Interviewer: A lone histidine sits among the leucines of a long, mostly helical site on our target, a mobilization protein from Pedobacter.

The target sequence is: MEGRKKQIGRPHLKNGKRTRKISVRFSEEEFSSIASLEKLLGLKRTDIIRKRVLEVNVQLVFDGRSVLASIDQIGLELSRTGNNINQLARYANILNKQRVLSPVIFTRYNKELDKHSLLLKSLNMEIRRMLRLMGS

The starting binder, a two-helix miniprotein of 66 residues, is: SLRERLRELIRLLREARDSLREYRRDVARDDFDDPTLRRAMREPIERALEQLDDAIRSAREIRARV

A model of the two together, with the target as the first chain:
């Protein structure tokens, strides 16, 4: 019987194990805000709380307004990209009418620009999905 | 989740940038009877690539914050 306890595992000298507990009470309103963050970020509430308290290089509070503004800015960049793709489509049509390009090259340019237009539509859909997740 | 949407957004942005880089290579290499229009196409190509690079940078910054 004595031999079993002689090989107690290593002391927990590493700081990686989580052995300490803090209890905190929240109002219903505060708890609802935490639950909303769980759903939005896809993280467990304990991970959210730990991250916000302990991580210095992360924005100390998730700032929904700042993130929304950044998502909107990406949407503006995509709109500007779409305008340039439309300009390239206009150039391709000019090249075709003036016979500057062979029909094979013109057809390839049209297919490439159509692919870009579809990618931009998919990107705009993702922007809208993200805005919906943020409650906008 | 927002993280999941950001990963998909960045994937699509990179695909768009890579596809537009291919278009830029084609325009630079293809045979044009008049190269003046080839030169005129450079600006909207480069503007679109810059806009996609800016969007990718912004999306990565958001991802680091969430």
């Amino acid at each position: 019987m004595e031999g079993r306890k002689k090989q107690i595992g290593r002391p927990h000298l590493k700081n990686g194990k989580r052995t300490r507990k803090i209890s905190v009470r929240f109002s219903e309103e505060e708890f609802s805000s935490i639950a909303s963050l769980e759903k939005l970020l896809g993280l467990k509430r304990t991970d959210i709380i730990r991250k916000r308290v302990l991580e210095v290089n992360v924005q100390l509070v998730f700032d929904g307004r700042s993130v929304l503004a950044s998502i909107d800015q990406i949407g503006l960049e995509l709109s500007r990209t779409g305008n340039n793709i439309n300009q390239l489509a206009r150039y391709a049509n000019i090249l075709n009418k003036q016979r500057v390009l062979s029909p094979v090259i013109f057809t390839r340019y049209n297919k490439e620009l159509d692919k870009h237009s579809l990618l931009l539509k998919s990107l705009n859909m993702e922007i809208r999905r993200m805005l919906r997740l943020m409650g906008s | 989740s927002l993280r999941e949407r950001l990963r998909e957004l960045i994937r699509l942005l990179r695909e768009a940038r890579d596809s537009l880089r291919e278009y830029r290579r084609d325009v630079a290499r293809d045979d044009f009877d008049d190269p003046t229009l080839r030169r005129a196409m450079r600006e909207p190509i480069e503007r679109a690539l810059e806009q996609l690079d800016d969007a990718i940078r912004s999306a990565r910054e958001i991802r680091a914050r969430v």

What kind of evidence do we have?

Designer: Every structure and binding effect here is predicted by computation, and none is measured. Each variant is compared with the parent sequence, the best design up to that point.

Interviewer: What does D34L+A55T do to the binder?

Designer: It gives a large predicted loss. Loop residue D34 only grazes target V100, and A55 in helix 2 lies lightly against target I74 and E77. The variant has no reliable placement, so contacts cannot identify the cause.

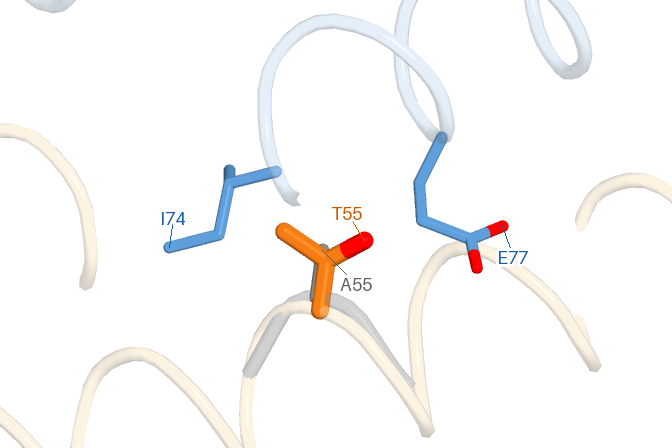
A55T overlaid on the parent pose near target I74 and E77, with the old side chain gray, the new one orange and target residues blue. In every panel, a dashed line is a polar contact in that particular model; the description keeps to bonds found in a majority of the models.

Interviewer: And S19H+L20H, in helix 1?

Designer: It underperforms badly in silico. Binder L20 rests against that histidine, target H116, while S19 brushes it. Two more rings may crowd this spot, but the modelled complex is too uncertain to tell.

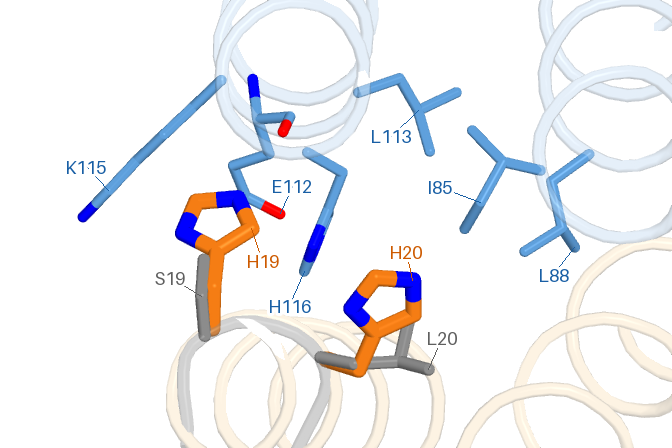
S19H+L20H overlaid on the parent pose near target E112, K115 and H116.

Interviewer: What about A16L alone?

Designer: Again, a large predicted loss. Binder A16, in helix 1, touches target L119. Leucine looks suited to so nonpolar a neighbor, yet in this sequence it yields no dependable complex.

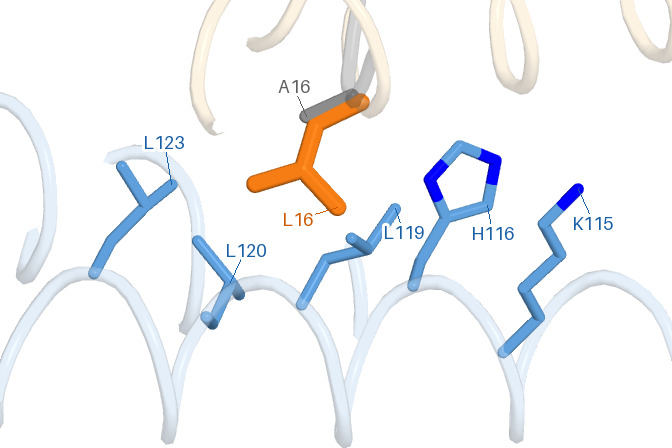
A16L overlaid on the parent pose near target H116, L119 and L120.

Interviewer: How does D30E+S58V fare?

Designer: It underperforms by a wide margin in silico. Loop residue D30 forms a salt bridge with target R108 and a hydrogen bond with Y109. The longer glutamate loses both, keeping only contact with target I105. In helix 2, V58 keeps target I74 and adds S70. The lost polar links are a plausible cause, though neither mutation is isolated.

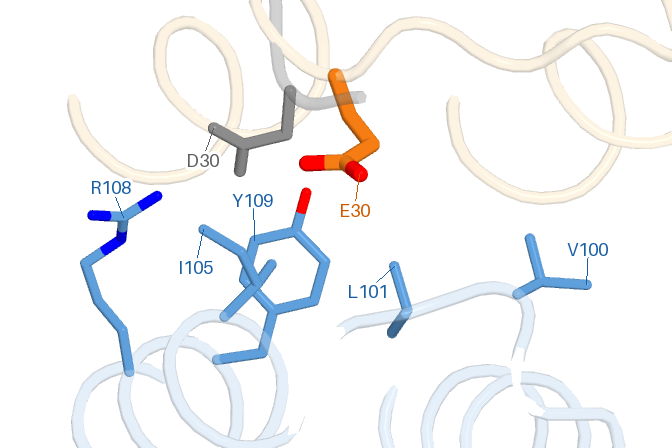
D30E beside target I105, R108 and Y109.

Interviewer: What comes of L12M+E15Y?

Designer: The predicted loss is large. In helix 1, M12 retains leucine's contacts with target S122 and L123, while Y15 keeps target L119 and adds a hydrogen bond to K115. Binder R3 leaves target L43, but these changes hardly explain the outcome.

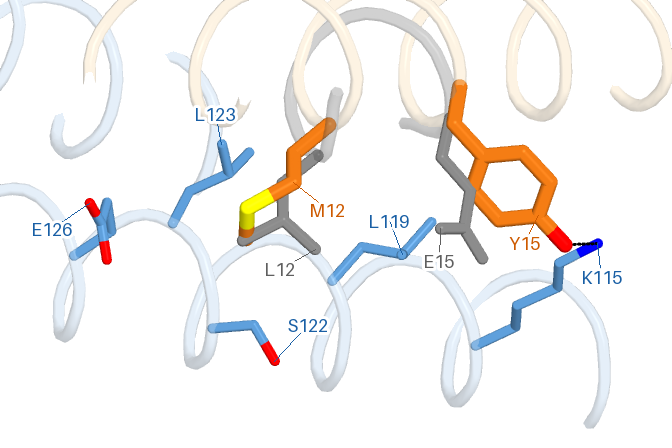
L12M+E15Y beside target K115, L119, S122 and L123.

Interviewer: And A16G+Q51N, shortening two side chains?

Designer: That brings a large predicted loss, with no reliable placement. Binder Q51, in helix 2, hydrogen-bonds to target T81 and N84, which asparagine may not reach. Glycine removes the methyl facing target L119 and tends to destabilize helices. Either could be responsible.

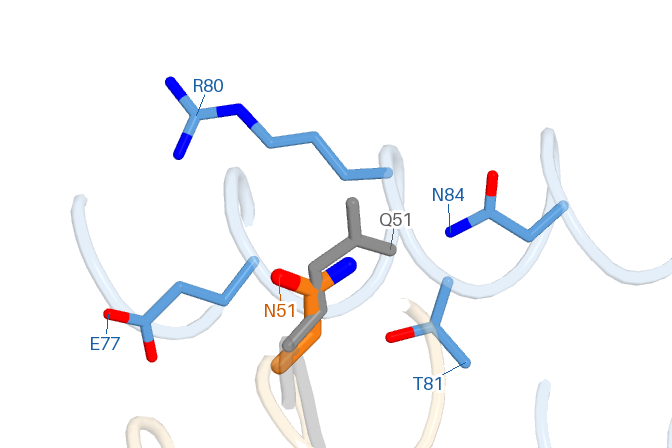
Q51N beside target R80, T81 and N84.

Interviewer: What happens with R5Q+Y23V?

Designer: It strongly underperforms in silico and finds no convincing pose. In helix 1, R5 forms a salt bridge with target E126, and Y23 nestles among target L88, Y109, E112 and L113. The charge and the ring disappear together, so their effects cannot be separated.

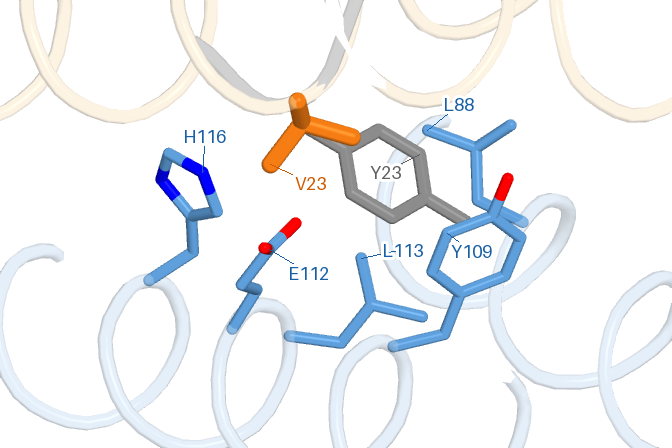
Y23V overlaid on the parent pose near target L88, Y109 and L113.

Interviewer: And Y23D by itself?

Designer: Another large predicted loss, with no trustworthy complex. Aspartate would leave a largely nonpolar pocket underfilled and put negative charge beside target E112, both probably costly.

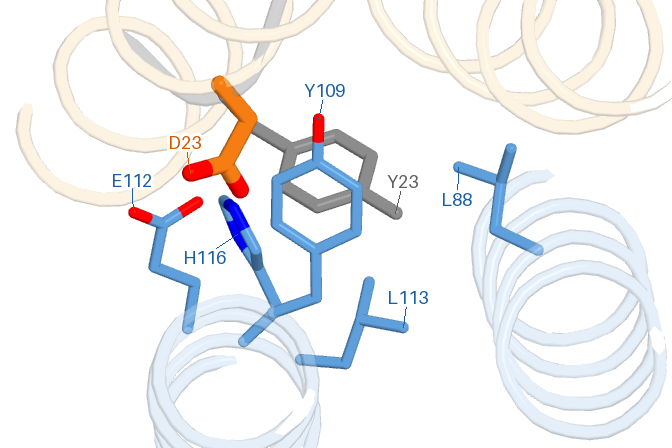
Y23D overlaid on the parent pose near target L88, Y109 and E112.

Interviewer: In helix 2, what does A48K+D54E do?

Designer: It underperforms sharply in silico. Binder A48 just reaches target T81 and N84, where lysine may lack room. Binder D54 lies near target E77, and glutamate would preserve that repulsion. Without a reliable pose, both ideas remain tentative.

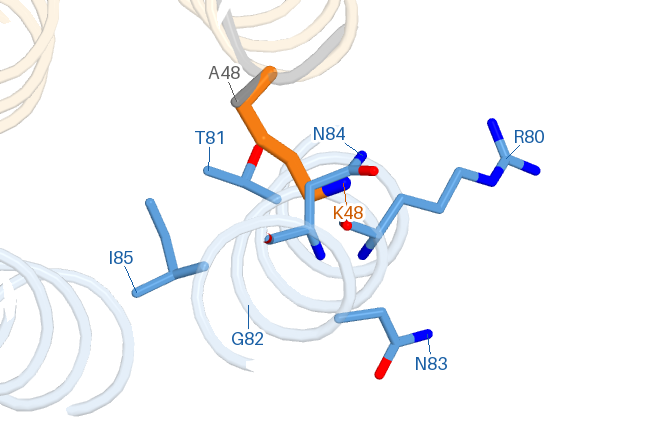
A48K overlaid on the parent pose near target T81, N84 and I85.

Interviewer: What about Y23F?

Designer: A predicted gain, and this becomes the parent sequence. Phenylalanine keeps the contacts with target L88, Y109, E112 and L113, suggesting that the pocket suits the ring but poorly compensates for burying a hydroxyl. Elsewhere, binder M41 gains contact with target Y109, and binder R47 hydrogen-bonds to target N84.

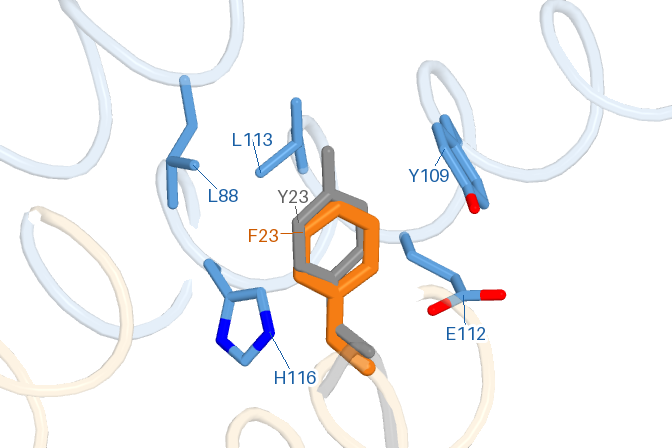
Y23F among target L88, Y109, E112 and L113.

Interviewer: And F23H?

Designer: The result is a large predicted loss. The binder no longer has a credible placement. Histidine is aromatic too, but probably too small and polar to replace phenylalanine against target L88 and L113.

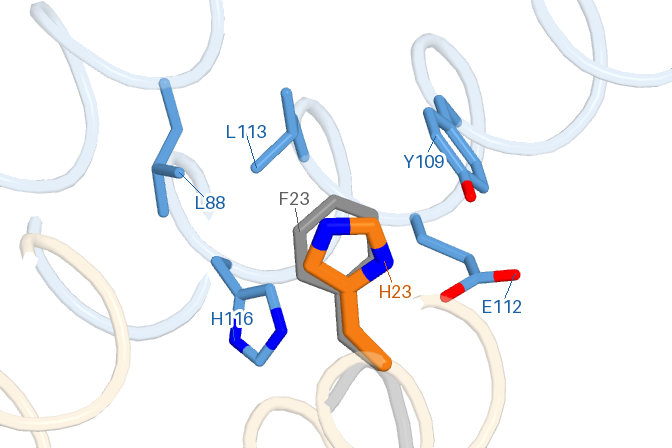
F23H overlaid on the parent pose near target L88, Y109 and L113.

Interviewer: How does R5H+A16L fare?

Designer: It outperforms the parent sequence in silico, and both mutations carry forward. Binder H5 replaces the salt bridge to target E126 with a hydrogen bond and removes a like-charge pairing with target R129. Binder L16 reaches beyond target L119 to H116 and L120, while binder S19 gains hydrogen bonds to target H116. Since A16L alone loses in the starting sequence, its effect seems to depend on H5, F23 or both.

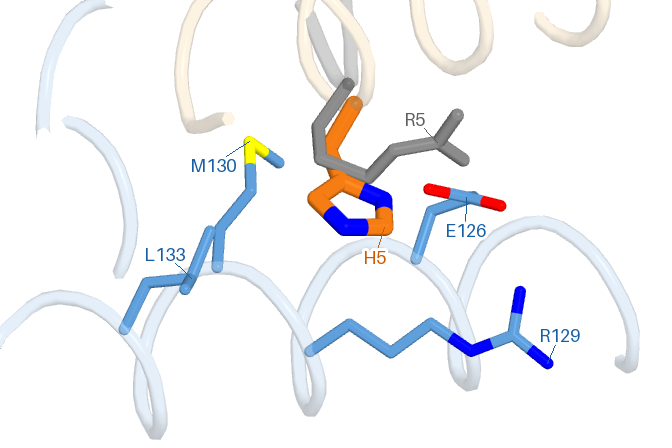
R5H beside target E126, R129 and M130.

Interviewer: What about E22R+R65H?

Designer: Essentially no predicted change, so the parent sequence stays. In helix 1, E22 only skims target E112, and R22 finds no steady partner. Near the end of helix 2, H65 gives up arginine's hydrogen bonds to target S66 and S70, suggesting they are dispensable.

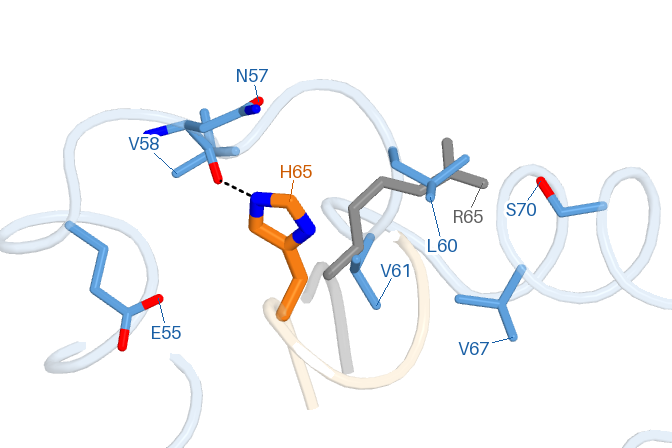
R65H near target L60, V67 and S70.

Interviewer: And D30L+S58I?

Designer: It is about level in silico and is not kept. Binder L30 loses aspartate's polar links but still lies against target I105 and Y109. Binder I58 adds target S70 and Q73 to I74. The salt bridge thus looks replaceable, perhaps because leucine, unlike glutamate, preserves contact with target Y109, or because isoleucine compensates.

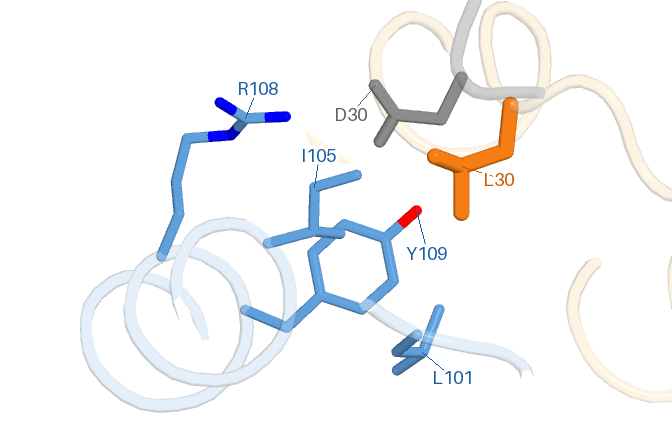
D30L beside target I105, R108 and Y109.

Interviewer: What comes of P44T+R47E?

Designer: There is a predicted gain, and both join the parent sequence. Binder T44 keeps proline's contacts with target N84, Q87 and L88 but loses Y91. Binder E47 rests against target N84, without arginine's hydrogen bonds to N84 and Q87. In the loop, F32 gains contact with target L95 and V100. Removing proline may relax helix 2, but neither mutation can claim the credit alone.

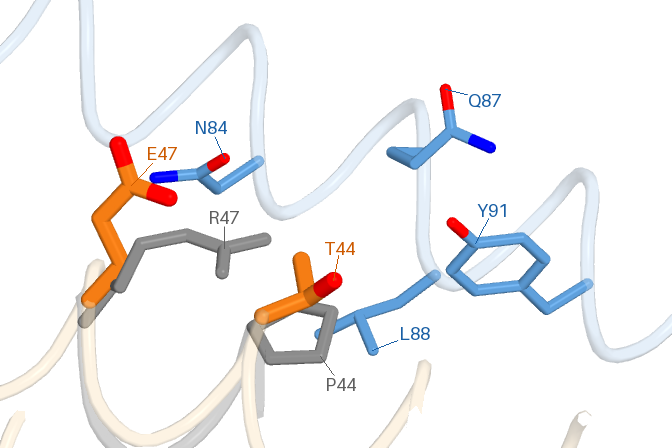
P44T+R47E beside target N84, Q87, L88 and Y91.

Interviewer: How about H5V+D34F?

Designer: The prediction barely moves, and neither is retained. Binder V5 loses the hydrogen bond to target E126 but still touches it and adds L133. Binder F34 keeps target L95 and adds V100. Extra nonpolar contact brings no clear net benefit here.

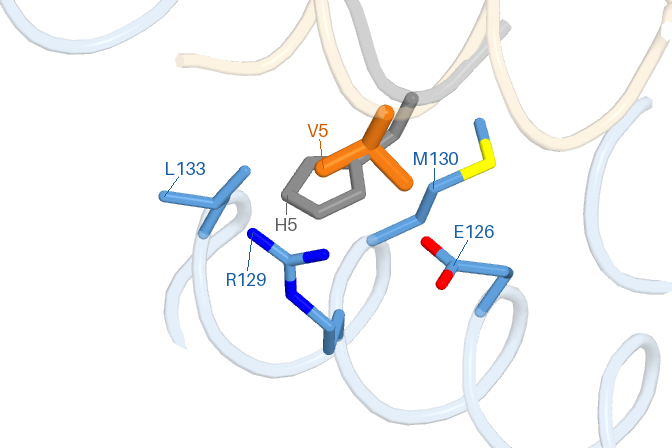
H5V beside target E126, R129, M130 and L133.

Interviewer: And D26N, in helix 1?

Designer: It roughly ties in silico, so D26 stays. Asparagine gives up a salt bridge with target R108 but turns repulsion from target E112 into a hydrogen bond. The two effects plausibly cancel.

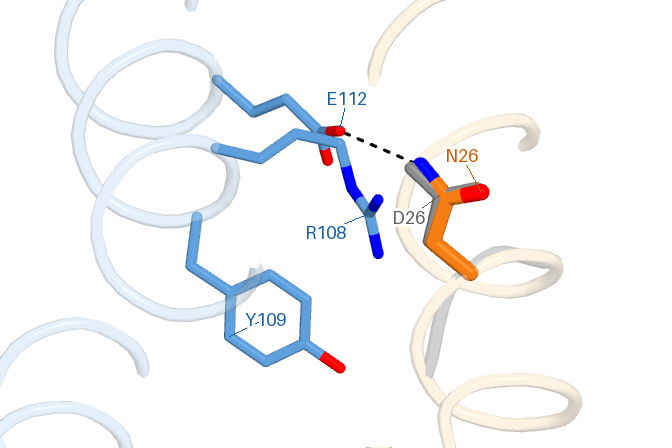
D26N beside target R108, Y109 and E112.

Interviewer: What does L12F+L16W do?

Designer: It produces a large predicted loss. Binder F12 keeps target S122 and L123, and binder W16 adds target T81 and L120. However, binder L2 loses its backbone hydrogen bond with target L40, and binder R3 leaves target L43. The bulkier rings may lever the start of helix 1 out of position.

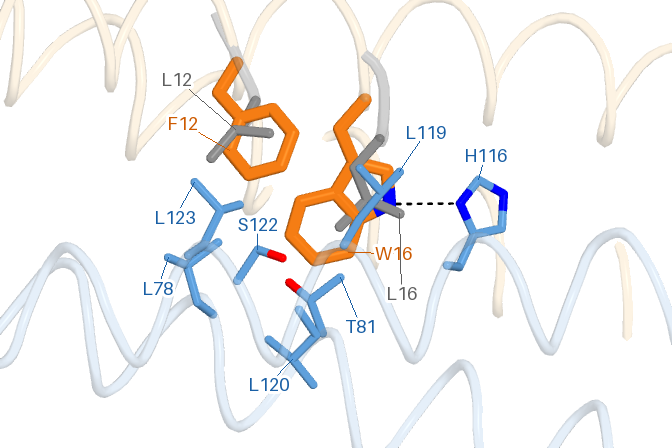
L12F+L16W among target T81, H116, L119, L120 and L123.

Interviewer: And E47M+A48Y?

Designer: It underperforms in silico. Binder M47 largely withdraws from target N84, while binder Y48 presses against target T81, N84 and I85, where alanine makes little contact. Binder Q51 loses its hydrogen bond to the backbone of target T81, so tyrosine may act as a wedge, though it is not tested alone.

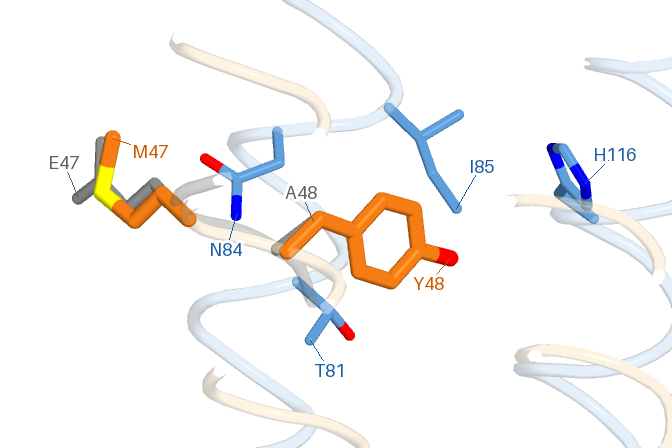
E47M+A48Y beside target T81, N84 and I85.

Interviewer: Which design is best overall?

Designer: The one carrying R5H+A16L+Y23F+P44T+R47E, with a large predicted gain over the start and a confidently modelled interface.

Its sequence is: SLREHLRELIRLLRELRDSLREFRRDVARDDFDDPTLRRAMRETIEEALEQLDDAIRSAREIRARV

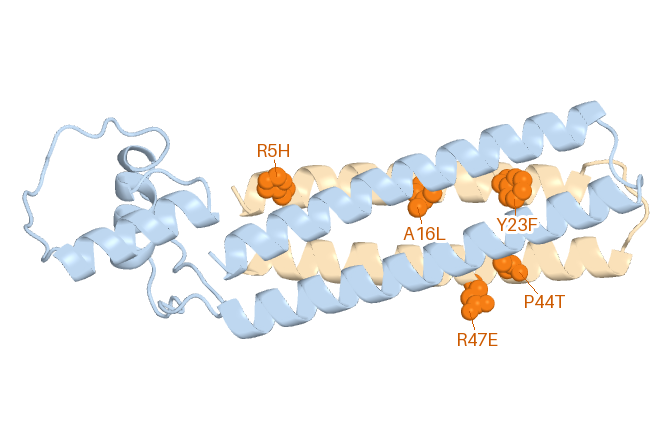
The final complex, with the target pale blue, the binder pale orange and side chains that differ from the start as orange spheres.

Interviewer: What does this target want from a binder?

Designer: The predictions favor a nonpolar stripe along helix 1. The clearest preference is phenylalanine at binder position 23, against target L88, Y109 and L113. Binder leucines 9, 12, 16 and 20 cover the target helix from H116 to M130, although L16 is favored only in the company of F23 and an uncharged position 5.

In the loop, the best model places D30 and F32 against target Y109, with leucine tolerated at 30 alongside I58. Along helix 2, the predictions favor T44 with E47, a small residue at 48, and Q51 reaching target T81 and N84, though that evidence comes from paired mutations. Binder positions 22, 26 and 65 appear more forgiving.

They disfavor aspartate or histidine at 23, paired histidines at 19 and 20, and bulky rings together at 12 and 16. Added local contacts can accompany a predicted loss, so each mutation needs judging across the whole interface.